Our target is TsaE, a tRNA threonylcarbamoyladenosine biosynthesis protein from a Chlamydiota bacterium: MITSSPSETQREGMRLARTLLPGSLVALFGDLGAGKTTLVKGIITELTSLSMDEIPSPTFTYLHTYEATPPIFHFDLYRLQNASDFTQMGFLDYFSEGGICLIEWPERIASILPKNTLTVTLSHLENGRRKIDVCES

We start from this 70-residue minibinder: MLEEDEKLELYGIIQITKKGVRIIRPNVLYKKGGKEQLFSKRYVSKNLDEEKVKEIAEKFFNKVYEIVKR

Structure prediction before any mutation:
Amino acid sequence: MITSSPSETQREGMRLARTLLPGSLVALFGDLGAGKTTLVKGIITELTSLSMDEIPSPTFTYLHTYEATPPIFHFDLYRLQNASDFTQMGFLDYFSEGGICLIEWPERIASILPKNTLTVTLSHLENGRRKIDVCES
Amino acid sequence: MLEEDEKLELYGIIQITKKGVRIIRPNVLYKKGGKEQLFSKRYVSKNLDEEKVKEIAEKFFNKVYEIVKR
Repeated sequence: MITSSPSETQREGMRLARTLLPGSLVALFGDLGAGKTTLVKGIITELTSLSMDEIPSPTFTYLHTYEATPPIFHFDLYRLQNASDFTQMGFLDYFSEGGICLIEWPERIASILPKNTLTVTLSHLENGRRKIDVCES
Repeated sequence: MLEEDEKLELYGIIQITKKGVRIIRPNVLYKKGGKEQLFSKRYVSKNLDEEKVKEIAEKFFNKVYEIVKR
């Protein structure tokens, strides 16, 4: 899938959200600025009643949770130094809560990702375009 | 001053309710000698920007630092 704008990337996130089930894990790979957060906000707006402005940007937090059915757990692991810290912070338990887990910077915890994790890779293309590849692992 | 076997790690969890209310939970994980203790507090706000989240978290971190070093 190729998108030509942030709005198109958000709509692809909304489309992807409709394929997710309770317990789904989505690992989002891509460099800074590749559109991961825009895609995630599309997923969250589709699965909740929240608008884009109600979805906070990542800060010092590793985890944003969204009250929904199923609940949504958005991880941004950019600052995480190692996978053992993820476990020590109690975050691993969220994988078995029956919610939808959206994981940015999943390479920080690659060794502990479940086998059935959906892999999404975002790449820069010319002229502000993005390539979005979805693959089951 | 923290000793060589002591570590404080600050992180946060933000919970967003169905109505868009933001619940901020700064966590400080204290590690000493292979043992761990979690300090946590809950703040509620409807309109909390990024700078306010950072300020709340840093203030809580400093409070925990004073607790563990008494």

At the site, the binder's first strand pairs, backbone to backbone, with a target strand running from Leu63 to Tyr66. Nearby, the target offers a loop bearing Pro56, Thr59, Phe60, Thr61 and Tyr62, and a helical patch with Asp85, Gln88, Met89 and Phe91. The binder's helix meets the loop, while its sheet faces the patch. All the structures and binding effects we will see are computed estimates, and confirming them would take experiments. Each variant is built on, and compared with, the best design so far, which I call the working design.

We begin with isoleucine 16 to histidine. This first-strand residue rests against the target's Leu50, Pro56 and Tyr66. Predicted affinity is essentially unchanged, so isoleucine stays. Histidine keeps the backbone pairing, gives up Leu50 and adds a hydrogen bond to the target's His64, which may offset a poorer nonpolar fit.

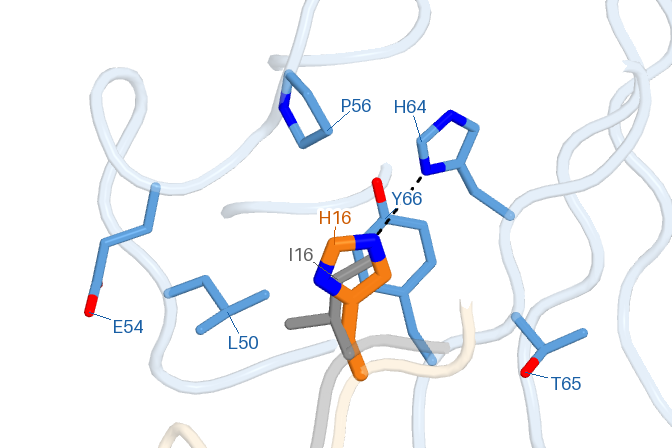
Isoleucine 16 to histidine near the target's Leu50, Pro56, His64 and Tyr66, with the old side chain gray, the new one orange and target residues blue. Dashes in these pictures mark polar contacts in a single prediction; only those that persist from model to model count as bonds in the text.

Next comes tyrosine 11 to phenylalanine. The tyrosine, also on the first strand, lies against the target's Tyr62, Met89 and Phe91 and hydrogen-bonds to the Met89 backbone. Predicted affinity increases, and this becomes the working design. Phenylalanine keeps the same neighbors without the hydrogen bond, and the binder's Val53 now meets the target's Phe60. In such nonpolar surroundings, stripping water from a hydroxyl may cost more than its bond repays.

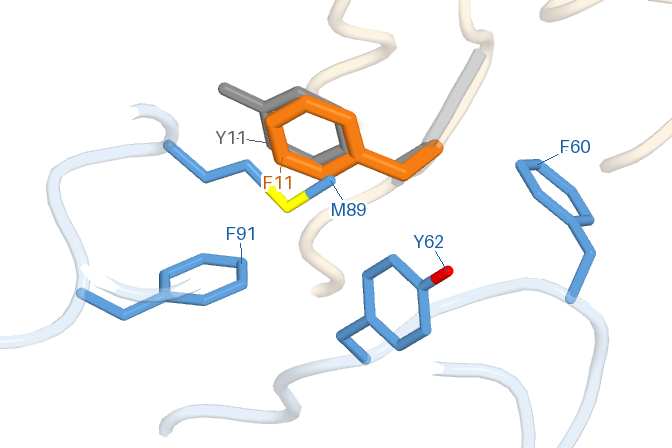
Tyrosine 11 to phenylalanine among the target's Phe60, Tyr62, Met89 and Phe91.

Now take isoleucine 16 to methionine, again at the contact with the target's Leu50, Pro56 and Tyr66. The edit is expected to hurt. Methionine misses Leu50, and the binder's Lys31 loses a hydrogen bond to the target's Gln88. A flexible chain probably fits less snugly here, and it lacks histidine's compensating bond.

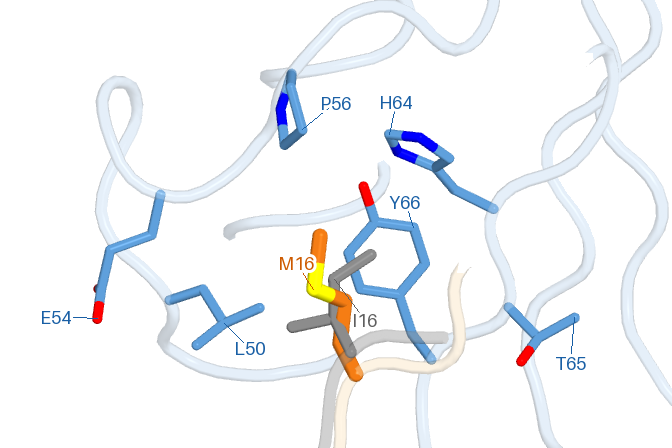
Isoleucine 16 to methionine beside the target's Leu50, Pro56 and Tyr66.

With phenylalanine 11 to valine, we replace the ring that sits among the target's Tyr62, Met89 and Phe91. Predicted affinity decreases sharply, and the model cannot place the binder with confidence. Valine suits a strand, but is probably too short to fill the ring's space.

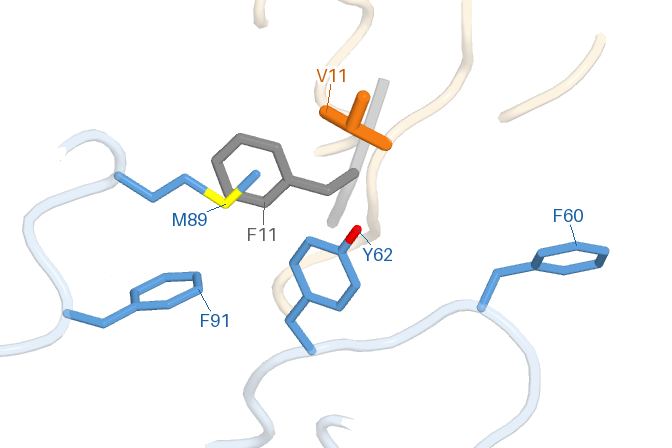
Phenylalanine 11 to valine, with the target's Tyr62, Met89 and Phe91.

On the third strand, leucine 38 to glutamate alters a residue that only grazes the target's Met89. Here predicted affinity decreases. Glutamate finds no lasting partner on the target. It may be an unwelcome charge at the rim of a nonpolar patch, though so faint a contact leaves the cause uncertain.

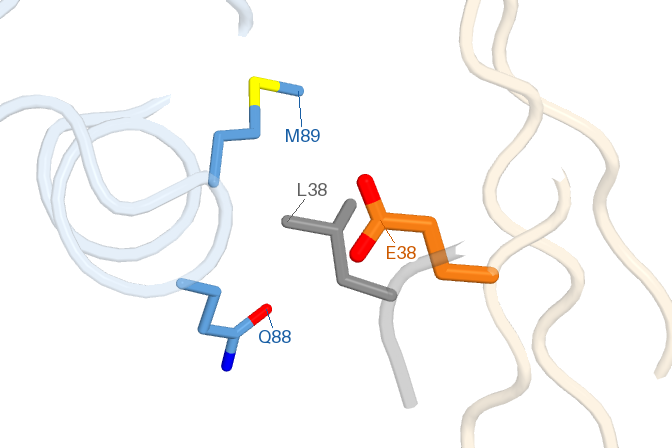
Leucine 38 to glutamate near the target's Gln88 and Met89.

Consider glycine 20 to methionine, in a binder loop that brushes the target's Leu50 and Glu54. This is expected to hurt a great deal, and no reliable binding arrangement emerges. Glycine allows backbone angles that other residues resist, so methionine may strain the turn or crowd the target.

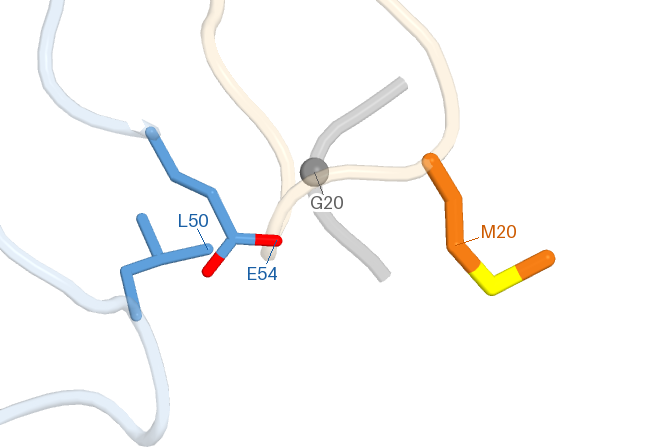
Glycine 20 to methionine, laid onto the earlier design's pose, near the target's Leu50 and Glu54.

We return to the ring beside the target's Tyr62, Met89 and Phe91 for phenylalanine 11 to leucine. A large decrease in predicted affinity follows, with the binder's placement left uncertain. Leucine is larger than valine and also nonpolar, which suggests that this spot needs the breadth and flatness of an aromatic ring.

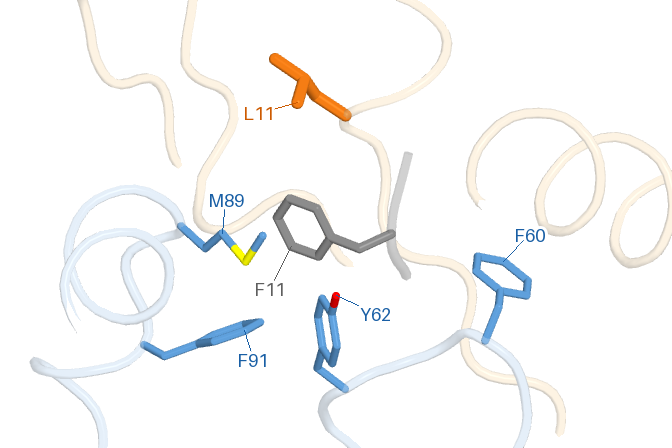
Phenylalanine 11 to leucine, laid onto the earlier design's pose, among the target's Tyr62, Met89 and Phe91.

Isoleucine 16 to leucine moves a methyl branch in the side chain touching the target's Leu50, Pro56 and Tyr66. Predicted affinity decreases. Leucine retains Pro56, Tyr66 and the backbone pairing, but misses Leu50. Isoleucine's branch near the backbone probably suits both the strand and this surface, and only histidine, of the substitutes tried, offers a new bond in exchange.

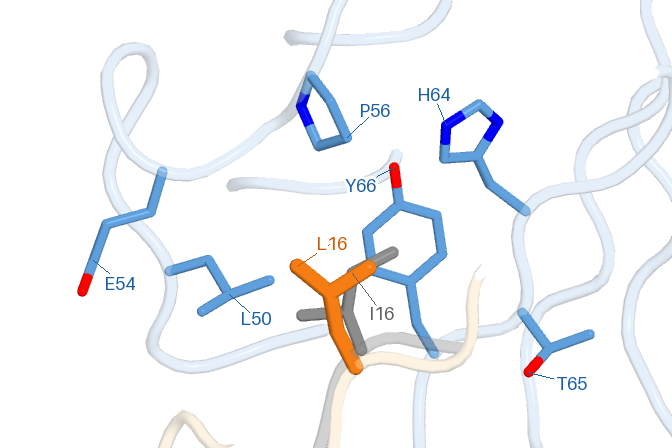
Isoleucine 16 to leucine beside the target's Leu50, Pro56 and Tyr66.

On the second strand we have arginine 22 to asparagine. The arginine makes glancing contact with the target's Asp53, Glu54 and Pro56. The edit is expected to make little difference and is not kept. Asparagine has no persistent target contact, so the arginine's attraction to those exposed acids apparently contributes little.

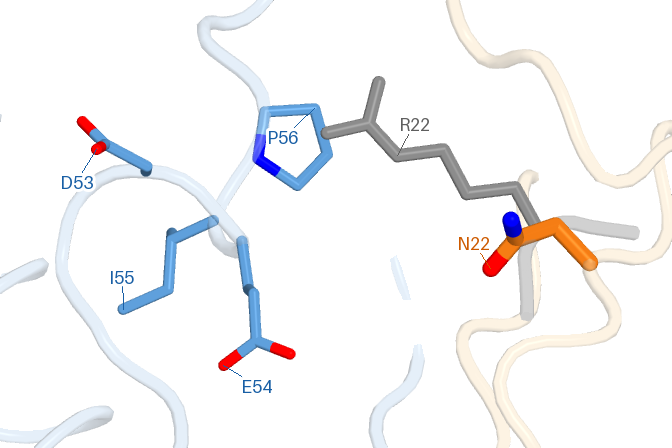
Arginine 22 to asparagine near the target's Asp53, Glu54 and Pro56.

Further along that strand, leucine 29 to valine shortens a side chain that just reaches the target's Gln88 and Met89. The model expects this to hurt. Valine makes no consistent contact, suggesting that even light coverage of this patch is useful.

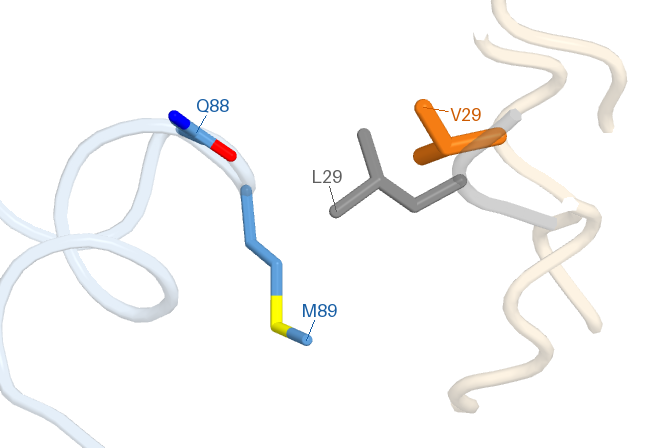
Leucine 29 to valine opposite the target's Gln88 and Met89.

Next is glutamate 36 to histidine, on the third strand, where the glutamate leans against the target's Gln88. It is expected to help, and His36 joins Phe11 in the working design. Histidine also rests on Gln88. The binder's Leu29 now settles against Gln88 and Met89, although its Lys31 loses the hydrogen bond to Gln88. Trading a negative charge for a largely neutral ring may let the sheet approach this patch, which includes the acidic Asp85.

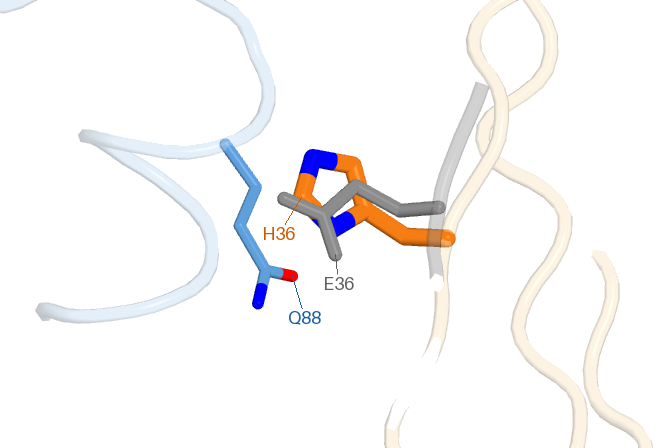
Glutamate 36 to histidine beside the target's Gln88.

Phenylalanine 11 to tyrosine restores the hydroxyl on the ring contacting the target's Tyr62, Met89 and Phe91, now with His36 present. Predicted affinity decreases steeply, and the complex has no dependable arrangement. The direction agrees with our earlier comparison, but the effect is larger. Perhaps the closer fit around Met89 leaves less room for a hydroxyl, though the contacts cannot establish that.

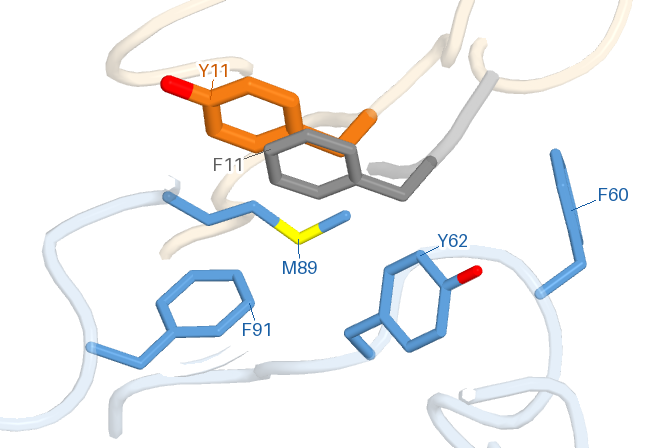
Phenylalanine 11 to tyrosine among the target's Tyr62, Met89 and Phe91.

Now glutamine 15 to arginine, at a first-strand position that skims the target's Thr65. Predicted affinity holds about level, and we keep glutamine. Arginine touches Thr65 just as lightly, so the extra length and charge seem to find nothing to engage.

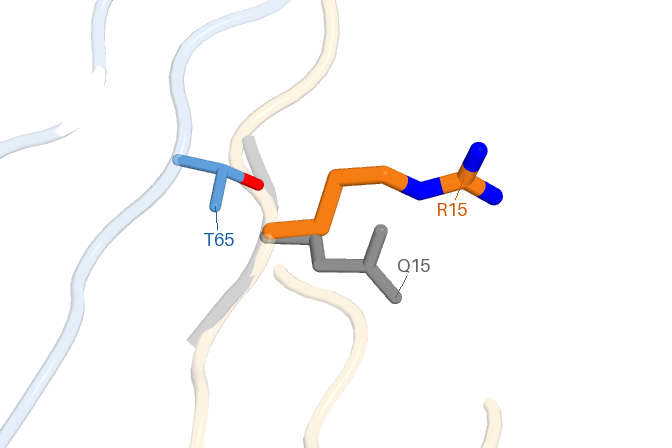
Glutamine 15 to arginine beside the target's Thr65.

Moving to the binder's helix, valine 53 to aspartate changes a residue lying against the target's Phe60. The expected harm is severe, with no trustworthy placement of the binder. A carboxylate pressed against that ring would probably lose water without gaining a partner, and aspartate is also a poor helix former.

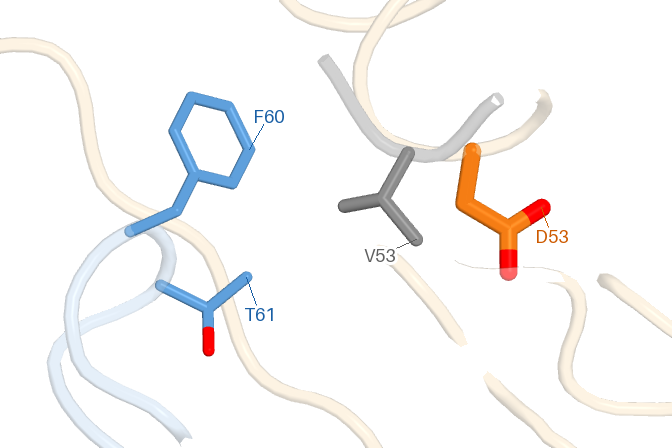
Valine 53 to aspartate near the target's Phe60 and Thr61.

One turn away is glutamate 50 to serine, where the glutamate sits against the target's Thr59. Predicted affinity decreases greatly, and again the binder's position is unresolved. Serine has less reach and favors helices less, but the one lost contact hardly explains an effect this large.

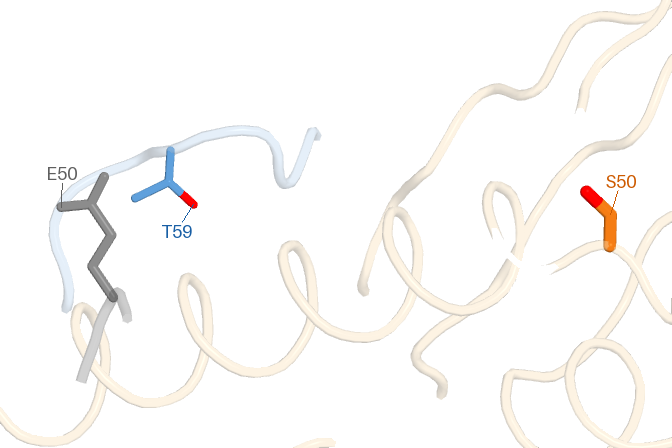
Glutamate 50 to serine, laid onto the earlier design's pose, near the target's Thr59.

Back on the first strand, we try leucine 10 to glutamate. The leucine presses against the target's Phe60. This edit is expected to hurt badly. Glutamate leaves Phe60 and makes only fleeting contact with the target's Arg79. As at the binder's position 53, a charge seems a poor replacement for nonpolar cover on that ring.

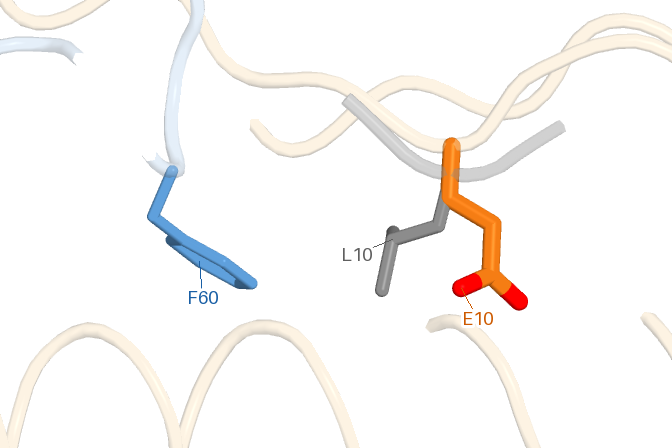
Leucine 10 to glutamate beside the target's Phe60.

In the helix, alanine 57 to leucine enlarges another residue touching the target's Phe60. Predicted affinity increases substantially, and Leu57 enters the working design. Leucine reaches both Phe60 and Thr61, probably filling space that alanine leaves open. The interface adjusts too: the binder's Gly12 switches its backbone hydrogen bond from the target's Tyr62 to Thr61, while the binder's Glu50 and Val53 lose their respective contacts with Thr59 and Phe60.

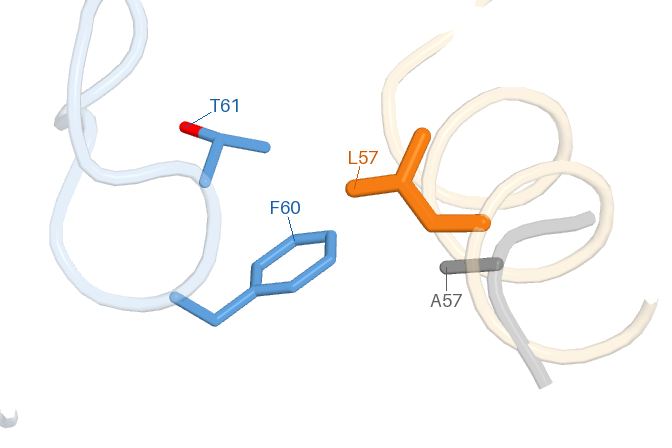
Alanine 57 to leucine beside the target's Phe60 and Thr61.

Glutamate 9 to arginine reverses a charge on the first strand. The glutamate, close to the target's Asp85 in the starting design, now lightly touches its Gln81 and Met89. We see a large decrease in predicted affinity. Arginine does form a salt bridge with Asp85, but backbone hydrogen bonds disappear between the binder's Leu10 and the target's Arg79, and between the binder's Gly12 and the target's Thr61 and Leu63. Accommodating arginine may pull the strand out of alignment, at a cost the bridge cannot cover.

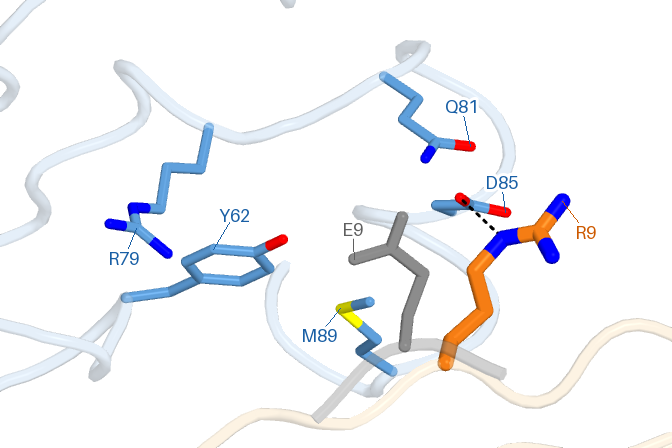
Glutamate 9 to arginine near the target's Arg79, Gln81, Asp85 and Met89.

With leucine 29 to alanine, we trim the second-strand residue now resting on the target's Gln88 and Met89. This is expected to hurt considerably. Alanine makes no stable contact, the binder's Lys31 loses its salt bridge to the target's Asp85, and its Leu57 slips off Thr61. New contacts from the binder's Lys7 to Asp85 and Lys18 to Glu67 do not compensate. Together with the valine result, this suggests that leucine's reach helps seat the sheet.

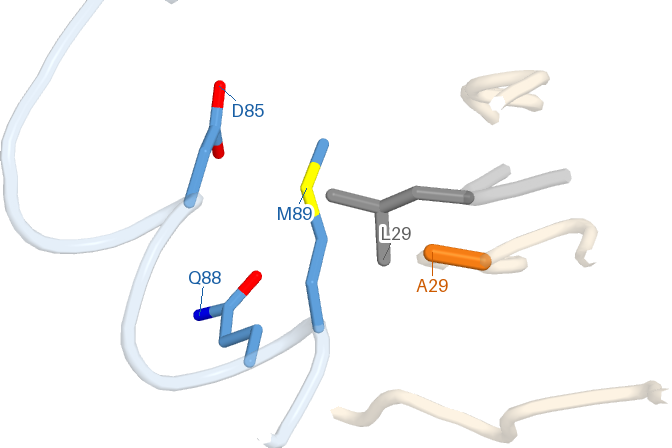
Leucine 29 to alanine near the target's Asp85, Gln88 and Met89.

The best design overall therefore carries tyrosine 11 to phenylalanine, glutamate 36 to histidine and alanine 57 to leucine. Its interface is modelled with confidence, and its predicted affinity is far above that of the start. Here is its sequence: MLEEDEKLELFGIIQITKKGVRIIRPNVLYKKGGKHQLFSKRYVSKNLDEEKVKEILEKFFNKVYEIVKR

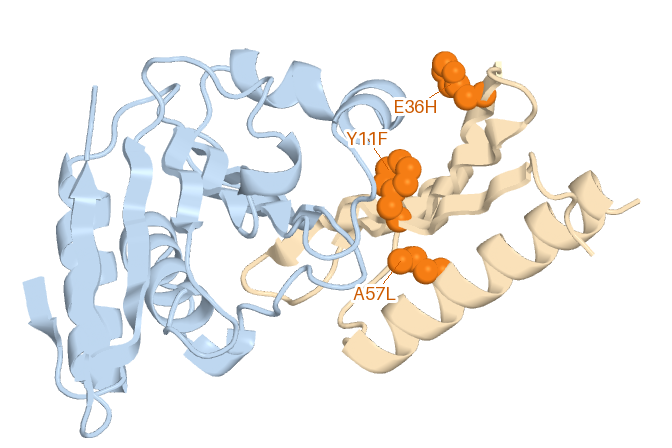
The whole final complex, with the target pale blue, the binder pale orange and the side chains that differ from the start as orange spheres.

So what does this target want? The predictions favor a binder strand whose backbone pairs with the target through Gly12, Ile14 and Ile16. On that strand they favor phenylalanine at position 11, against the target's Tyr62, Met89 and Phe91, and isoleucine at 16, with histidine a comparable alternative. The binder's Ile13 and Ile14 add nonpolar contacts, though neither is varied here.

Around the target's Phe60, the predictions favor nonpolar binder residues, above all leucine at position 57, with Leu10 and Val53 retained. Facing the target's Gln88 and Met89, they favor the binder's Leu29 and His36, with its Lys31 bridging to Asp85. Binder positions 15 and 22 appear tolerant of the polar substitutions tried.

The predictions argue against a hydroxyl or an aliphatic side chain at binder position 11, leucine or methionine at 16, shorter residues at 29, and acids at 10, 38 or 53. They also favor leaving the binder's Gly20 and Glu50 in place, and avoiding a salt bridge, like the one from its Arg9, that comes at the expense of backbone pairing.